# Changing a minibinder against molybdopterin synthase sulfur carrier subunit

The target was the molybdopterin synthase sulfur carrier subunit from Marinagarivorans.

Target sequence: MSSIKLCFFAALSESLGVRDENYPLDSTISLDALKKALTQRGQHWQALADPSILCAINQEMAAGNPDINPNDEVAFFPPVTGG

Starting binder: GIFELVATQVLAYDRDGDRLTFLVQAEVEDEDTGRTKSKVLKFEADAEDEDVDEDDIDRWYAELERSHDNGDRVKLIFRVRDGRLVLVDLIVLN

The two are predicted to dock like this:
């Protein structure tokens, strides 16, 4: 069984009620597809749809709509304030 | 072994009891190419580990909060365990 590791931080993790989870994934999907699947979980998951939320995939800041593969690590977090 | 790097920014941090998880941005040199690449690195610390106690967690959490708010750089001293970056010490840079 293959999965990705999802991590959520700061006010985002508080809004979602989860810090991390293993998300089953057997094949490549796009970042947009992952976000869509997550936001469809329920109303409080709409926090992830905020365009200010940043994403890192395997230690690199995501730009555009990159692919996500099984065994990847994906982190979502809000931007640093004051910028 | 023990490694160190300087993080240019603390991007996010969380605490769950005596466990810390945080993200930093750091410039890391690729030894094969000699180029510097910007990375987002996840670090962990847990007082249940043999080298870390609750006072370390308390101090590091406060330092992460200040550095996140102030934009301070931090030096991170860490081990690599099963692909995870496990914090040994954190030093706020002036």
């Amino acid at each position: 069984m293959s999965s990705i590791k999802l991590c959520f931080f700061a006010a985002l993790s508080e809004s979602l009620g989860v810090r991390d989870e293993n998300y089953p994934l057997d094949s490549t999907i796009s970042l947009d597809a992952l976000k869509k699947a997550l936001t469809q979980r329920g109303q409080h998951w709409q926090a992830l749809a905020d365009p200010s939320i940043l994403c890192a995939i395997n230690q690199e800041m995501a730009a555009g709509n990159p692919d996500i593969n099984p065994n990847d690590e994906v982190a979502f977090f809000p931007p640093v304030t004051g910028g | 072994g023990i490694f160190e790097l300087v993080a240019t920014q603390v991007l996010a941090y969380d605490r769950d009891g005596d466990r810390l998880t945080f993200l930093v941005q750091a410039e890391v040199e690729d030894e094969d190419t000699g180029r510097t690449k910007s990375k987002v690195l996840k670090f962990e610390a847990d007082a249940e580990d043999e080298d870390v106690d609750e006072d370390d967690i308390d101090r590091w959490y406060a330092e992460l909060e200040r550095s996140h708010d102030n934009g301070d750089r931090v030096k991170l001293i860490f081990r690599v365990r099963d692909g995870r970056l496990v914090l040994v010490d954190l030093i706020v840079l002036n």

All structures and effects on binding were predicted by computation, and none was measured.

## Round 1: Asp14→Asn and Lys37→Arg

In the binder's first strand, Asp14 lay against target Phe9 and hydrogen-bonded to target Ser13 and the Ala10 backbone. Lys37, in its third strand, formed a salt bridge with target Glu60. The variant was predicted to far outperform the starting design and became the parent, the design on which further changes were made.

Asn14 gave up Ser13 but bonded to the target backbone at both Phe8 and Ala10, while resting against Phe9 and Arg19. Arg37 kept the bridge to Glu60, and binder Asp16 lost one to target Arg19. An amide can donate hydrogen bonds where a carboxylate cannot, which may explain the gain, although neither change was tested alone.

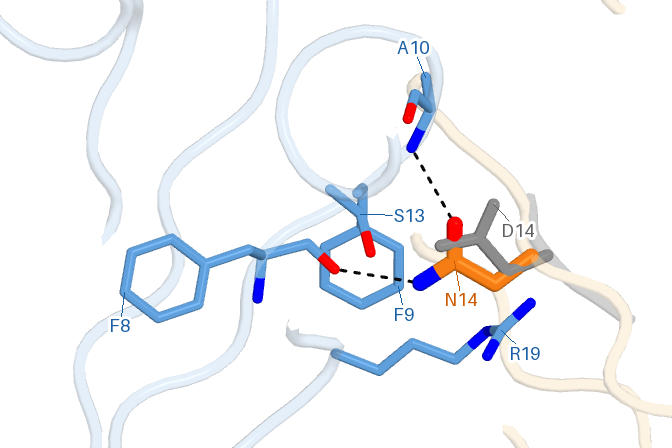
Asp14→Asn, with the old side chain in gray, the new one in orange, and target Phe8, Phe9, Ala10, Ser13 and Arg19 in blue. Dashes in these pictures mark polar contacts in a single prediction; some don't hold up in repeat predictions, and the text doesn't count them.

## Round 2: Asn14→Tyr and Thr21→Trp

Binder Asn14 bonded to the target backbone, and Thr21, in the second strand, touched target Phe9. With aromatic residues at both positions, the modelled interface was plausibly far less stable, and the parent was kept.

No reliable binding arrangement emerged. Two large rings may have crowded the space around Phe9, and tyrosine lacked the amide that had made the backbone bonds.

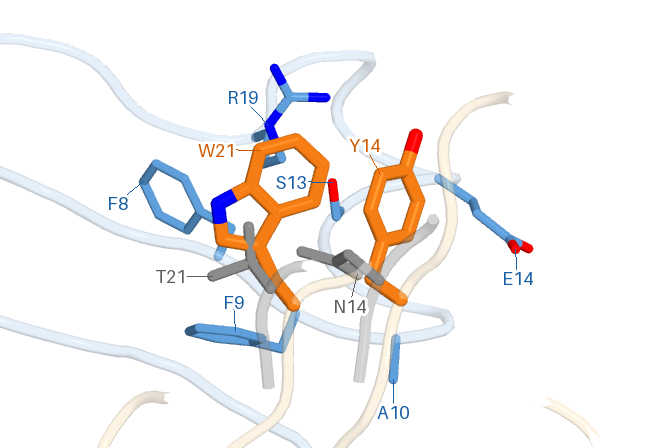
Asn14→Tyr and Thr21→Trp beside target Phe8, Phe9, Ala10 and Arg19.

## Round 3: Asn14→Leu and Asp69→Thr

Binder Asn14 held the backbone of target Phe8 and Ala10, while Asp69, in the binder's helix, only grazed target Gly83. These changes made for a far worse predicted binder and were dropped.

Leu14 touched only target Arg19, and Thr69 had no lasting contact. Binder Asp16 regained its bridge to that arginine, but binder Arg15 lost a backbone hydrogen bond to it. Leucine resembles asparagine in shape, so the missing polar groups were a likely cause.

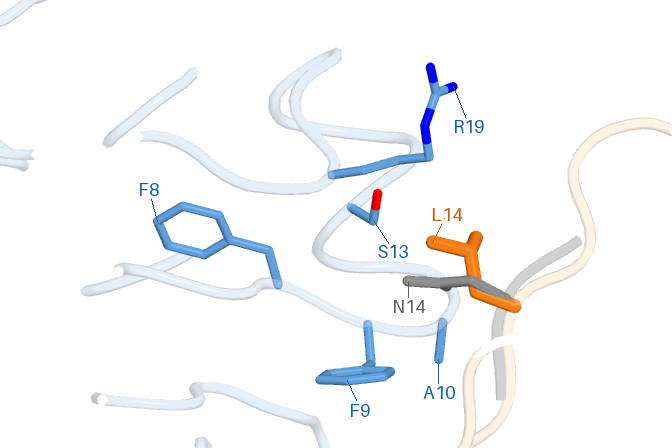
Asn14→Leu with target Phe8, Phe9, Ala10 and Arg19.

## Round 4: Leu11→Ser and Asn14→Glu

Along the binder's first strand, Leu11 covered target Phe77 and Asn14 bonded to the backbone on either side of target Phe9. The variant's predicted affinity was far lower than that of the parent, which stayed in place.

Its position on the target was uncertain. Serine probably gave up hydrophobic contact, while glutamate put a longer, charged side chain where an amide had been.

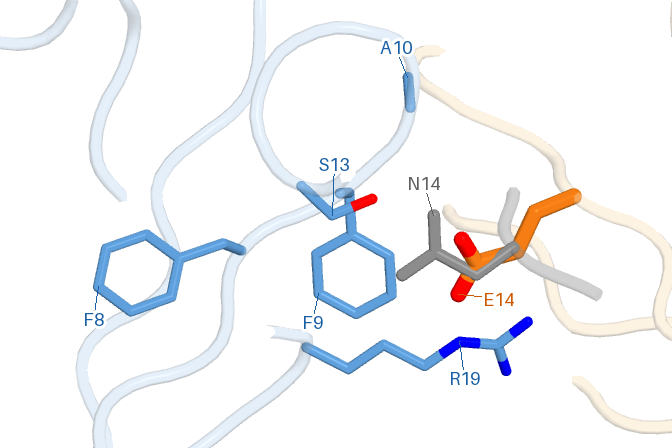
Asn14→Glu near target Phe8, Phe9, Ala10 and Arg19.

## Round 5: Asn14→Arg and Leu23→Arg

Binder Asn14 and Leu23 both touched target Phe9, and Leu23, in the second strand, also reached target Phe77. The double arginine variant was predicted to fall far short of the parent and was discarded.

It could not be placed with confidence. Burying long, charged side chains against this aromatic patch would probably have been costly.

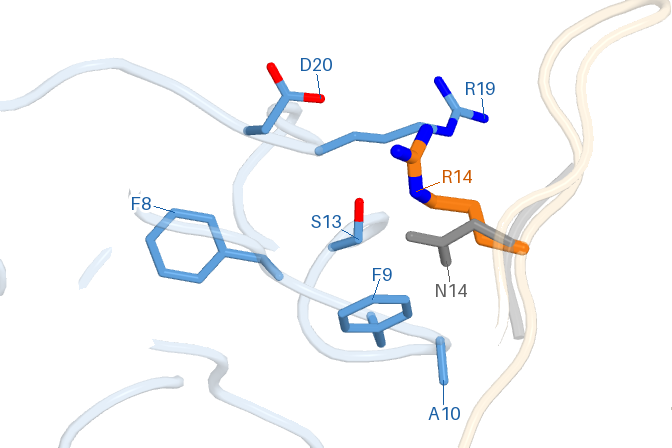
Asn14→Arg, overlaid on the parent's pose, with target Phe8, Phe9, Ala10, Arg19 and Asp20.

## Round 6: Asn14→Gln and His68→Leu

Binder Asn14 bonded to target Phe8 and Ala10, and His68, in the binder's helix, leaned on target Val80. The computed interface after these changes was plausibly much less stable, so the parent remained.

Leu68 still met Val80, and Gln14 bonded to Phe8 but no longer to Ala10. Binder Arg15 lost its bond to target Arg19, and binder Leu41 its contact with target Gln59. Glutamine's extra methylene may have put the amide out of register.

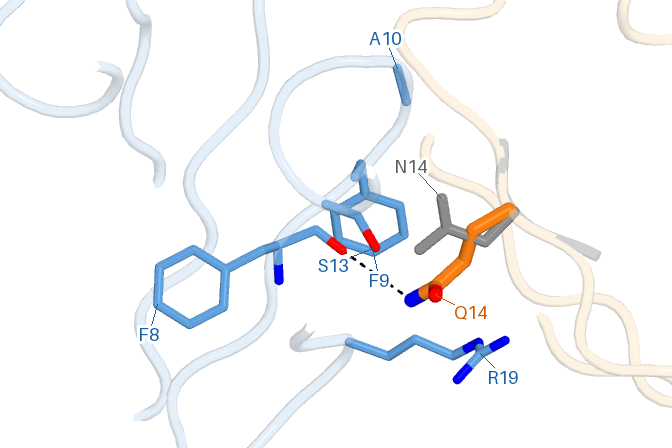
Asn14→Gln alongside target Phe8, Phe9, Ala10 and Arg19.

## Round 7: Arg15→Leu and Val40→Tyr

Binder Arg15 bonded through its backbone to target Arg19. Val40, in the third strand, nestled against target Ala56 and Met61 and made a backbone-to-backbone hydrogen bond with Gln59. The changes gave a much poorer predicted binder and were not kept.

The model found no dependable fit. Tyrosine may have been too bulky for a site where the two backbones came so close, though Leu15 could have contributed.

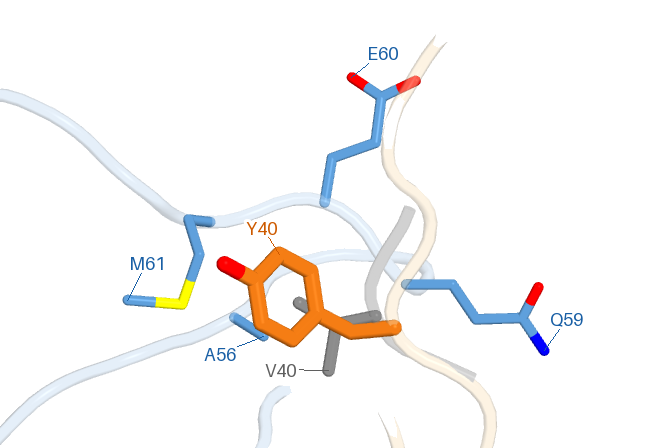
Val40→Tyr with target Ala56, Gln59, Glu60 and Met61.

## Round 8: Leu11→Ile and Leu41→Arg

Binder Leu11 rested on target Phe77, and binder Leu41 on target Gln59. Computed affinity was far lower for this variant, and the parent stood.

Ile11 still touched Phe77, and Arg41 kept the contact with Gln59 and added a hydrogen bond to it. These contacts did not explain the loss.

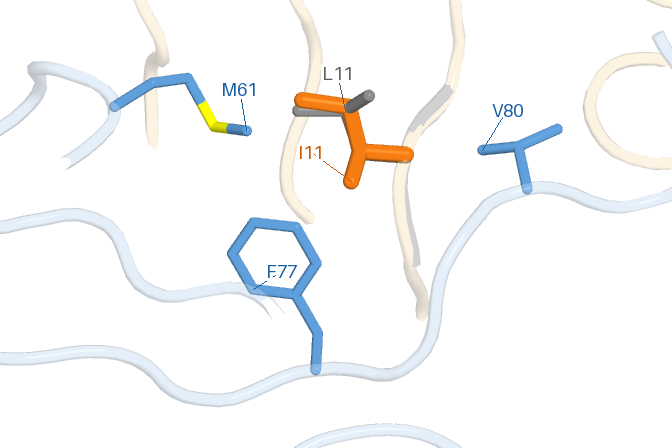
Leu11→Ile beside target Met61, Phe77 and Val80.

## Round 9: Arg15→Tyr and Asp69→Ala

The backbone of binder Arg15 bonded to target Arg19, and binder Asp69 brushed target Gly83. The variant was predicted to outperform the parent and replaced it.

Tyr15 made only slight contact with target Arg19 and Ala69 had no steady partner, but binder Asp16 recovered its salt bridge to that arginine. Removing a positive charge nearby may have eased repulsion, although the share of each change was unknown.

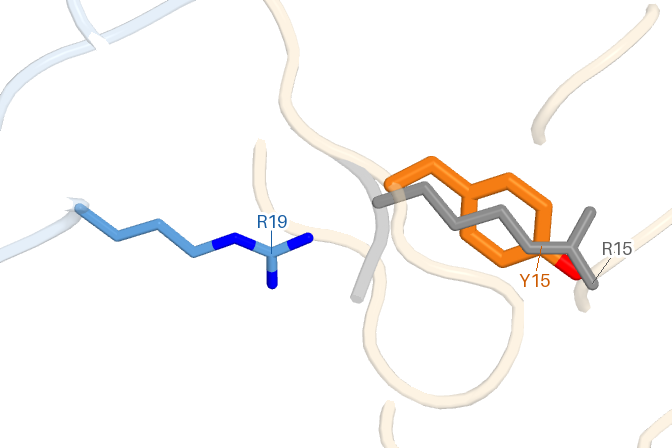
Arg15→Tyr next to target Arg19.

## Round 10: Asp16→Ser and Phe22→Leu

Asp16, in a binder loop, lay against target Arg19 and formed a salt bridge with it, while binder Phe22 hardly reached target Phe9. The modelled interface was plausibly about as stable as before, and the parent was retained.

Ser16 hydrogen-bonded to target Arg19, as did the backbone of binder Tyr15, and Leu22 made no lasting contact. Binder Thr21 gained packing with target Phe9, while binder Lys39 lost it with target Gln59. The salt bridge thus seemed dispensable.

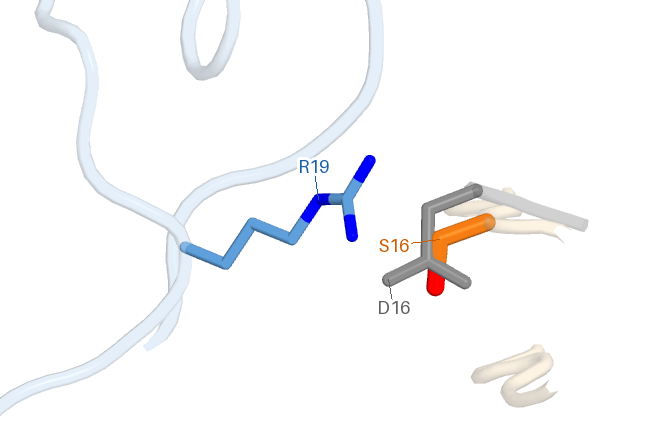
Asp16→Ser with target Arg19.

## Round 11: Leu23→Ala and Lys39→Gln

Binder Leu23 spanned target Phe9 and Phe77, and binder Lys39 lay along target Gln59 and paired with Glu60. Together the changes made for a far weaker predicted binder and were set aside.

No clear binding mode was found. Alanine probably left a gap at the aromatic patch, and neutral glutamine could not form a salt bridge.

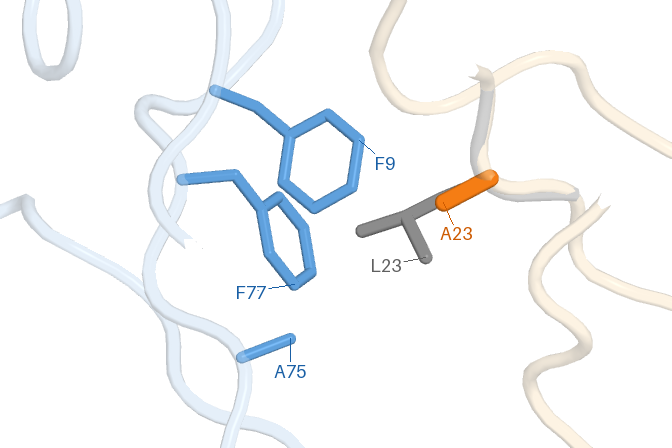
Leu23→Ala, overlaid on the parent's pose, with target Phe9, Ala75 and Phe77.

## Round 12: Lys39→Arg and Val40→Gln

Binder Lys39 paired with target Glu60, while its neighbour Val40 touched target Ala56 and bonded to the Gln59 backbone. Expected affinity was much lower than the parent's, and neither change was kept.

The variant's placement was unreliable. Arginine preserved the charge, so the likelier cause was a longer, polar side chain in valine's snug site.

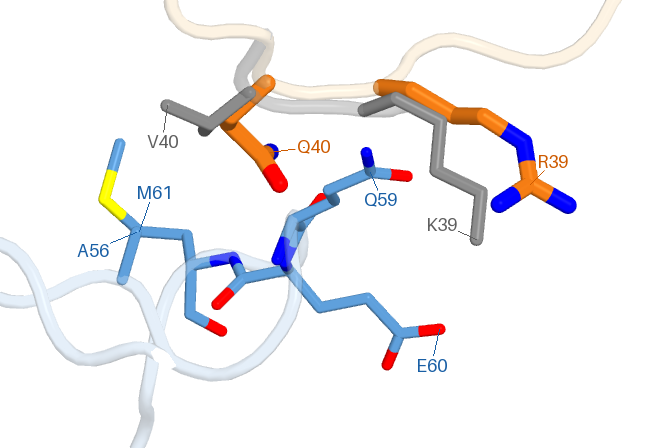
Val40→Gln and Lys39→Arg, overlaid on the parent's pose, with target Ala56, Gln59, Glu60 and Met61.

## Round 13: Asp16→Gly and His68→Gln

Binder Asp16 formed a salt bridge with target Arg19, and binder His68 touched target Val80. In the predictions this variant outperformed the parent, and both changes were carried forward.

Gly16 only skimmed target Arg19, Gln68 stayed on Val80, and binder Thr21 gained contact with target Phe9. A separate salt bridge, between the binder's own Arg19 and target Asp20, was lost. Glycine may have let the loop turn with less strain, but its effect was not isolated.

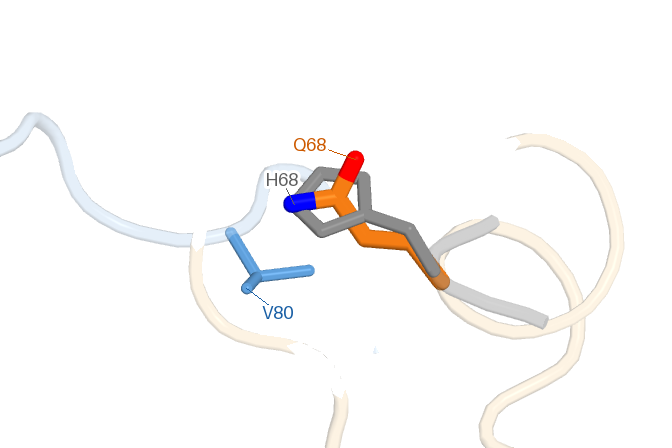
His68→Gln beside target Val80.

## Round 14: Val40→Asp and Gln68→Ile

Binder Val40 sat among target Ala56, Gln59 and Met61, and binder Gln68 met target Val80. The predicted interface was plausibly far less stable after these changes, leaving the parent in place.

No trustworthy complex emerged. Aspartate suits strands poorly and would have brought a negative charge into a partly hydrophobic site near target Glu60, a likely penalty.

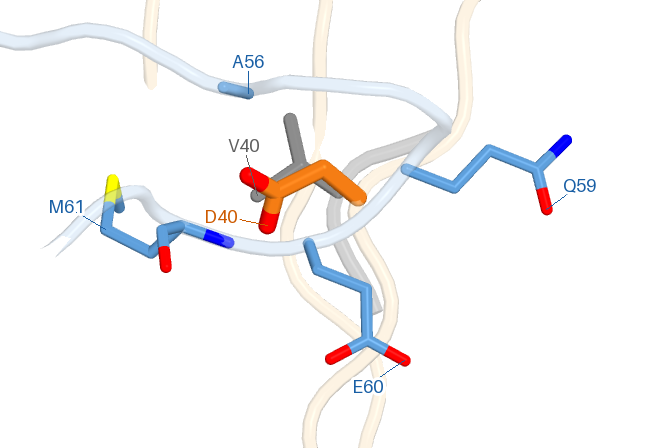
Val40→Asp, overlaid on the parent's pose, with target Ala56, Gln59, Glu60 and Met61.

## Round 15: Lys39→Arg and Val40→Tyr

Binder Lys39 bridged to target Glu60, and binder Val40 paired its backbone with target Gln59. The changes produced a far worse predicted binder and were dropped.

The binding geometry was again uncertain. Tyr40 had now fared poorly with two different companion changes, which suggested, without proving, that the ring did not fit.

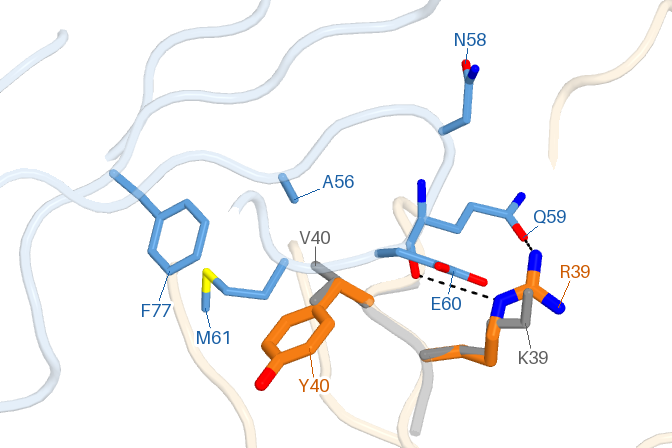
Val40→Tyr and Lys39→Arg with target Ala56, Gln59, Glu60 and Met61.

## Round 16: Asn14→Gln and Leu93→Ile

Binder Asn14 bonded to the backbone of target Phe8 and Ala10, whereas Leu93, in the binder's fifth strand, had no regular target contact. The variant's predicted affinity was far lower, and the parent was kept.

Ile93 likewise made no steady contact. Gln14 bonded to the target backbone at Phe8 and Arg19, leaving Ala10 to a new backbone bond from binder Tyr13. Binder Lys39 and Leu41 both lost their packing with target Gln59. As in round 6, the longer amide may have shifted the binder enough to loosen its third strand's contacts.

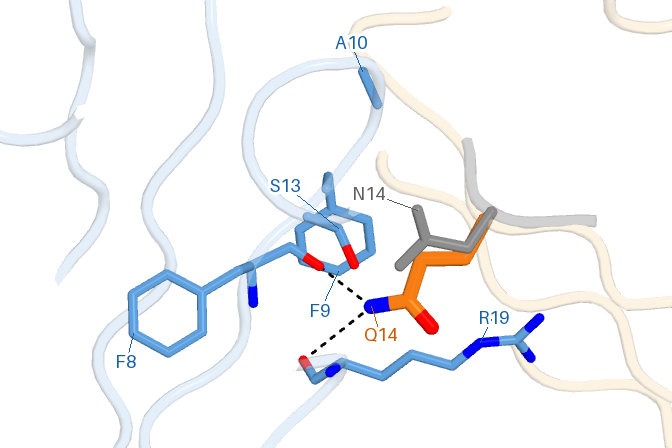
Asn14→Gln among target Phe8, Phe9, Ala10 and Arg19.

## The final design

The best design came from round 13 and was predicted to bind far better than the start, with a confidently modelled interface. It carried Asp14→Asn, Arg15→Tyr, Asp16→Gly, Lys37→Arg, His68→Gln and Asp69→Ala.

Final binder: GIFELVATQVLAYNYGGDRLTFLVQAEVEDEDTGRTRSKVLKFEADAEDEDVDEDDIDRWYAELERSQANGDRVKLIFRVRDGRLVLVDLIVLN

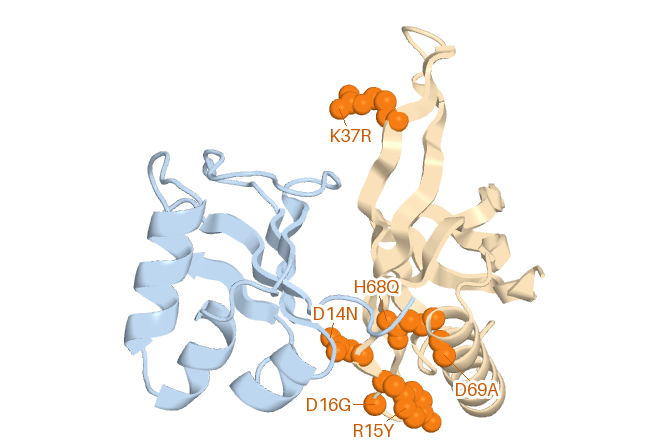
The whole final complex, with the target in pale blue, the binder in pale orange, and side chains that differ from the start as orange spheres.

## What this target wants from a binder

The predictions favored asparagine at binder position 14, where a short amide could bond to the backbone of both target Phe8 and Ala10. Every variant that replaced it fared far worse, even with glutamine, though each carried a second change. Over target Phe9 and Phe77, they favored the hydrophobic surface of binder Leu11, Ala12 and Leu23, edged by Thr21. Variants that shrank, charged or reshaped this surface lost ground.

On the binder's third strand, the predictions favored compact, hydrophobic Val40 against target Ala56 and Met61, with its backbone paired to Gln59, and disfavored variants with aromatic, polar or acidic residues there. Around it, the best design kept Leu41 on target Gln59, positive Arg37 and Lys39 at target Glu60, and Lys42 at target Glu73.

Binder positions 15, 16, 68 and 69 left more room for change, and a salt bridge to target Arg19 was not required. The predictions favored varying these edges while preserving the backbone bonds and hydrophobic packing at the centre.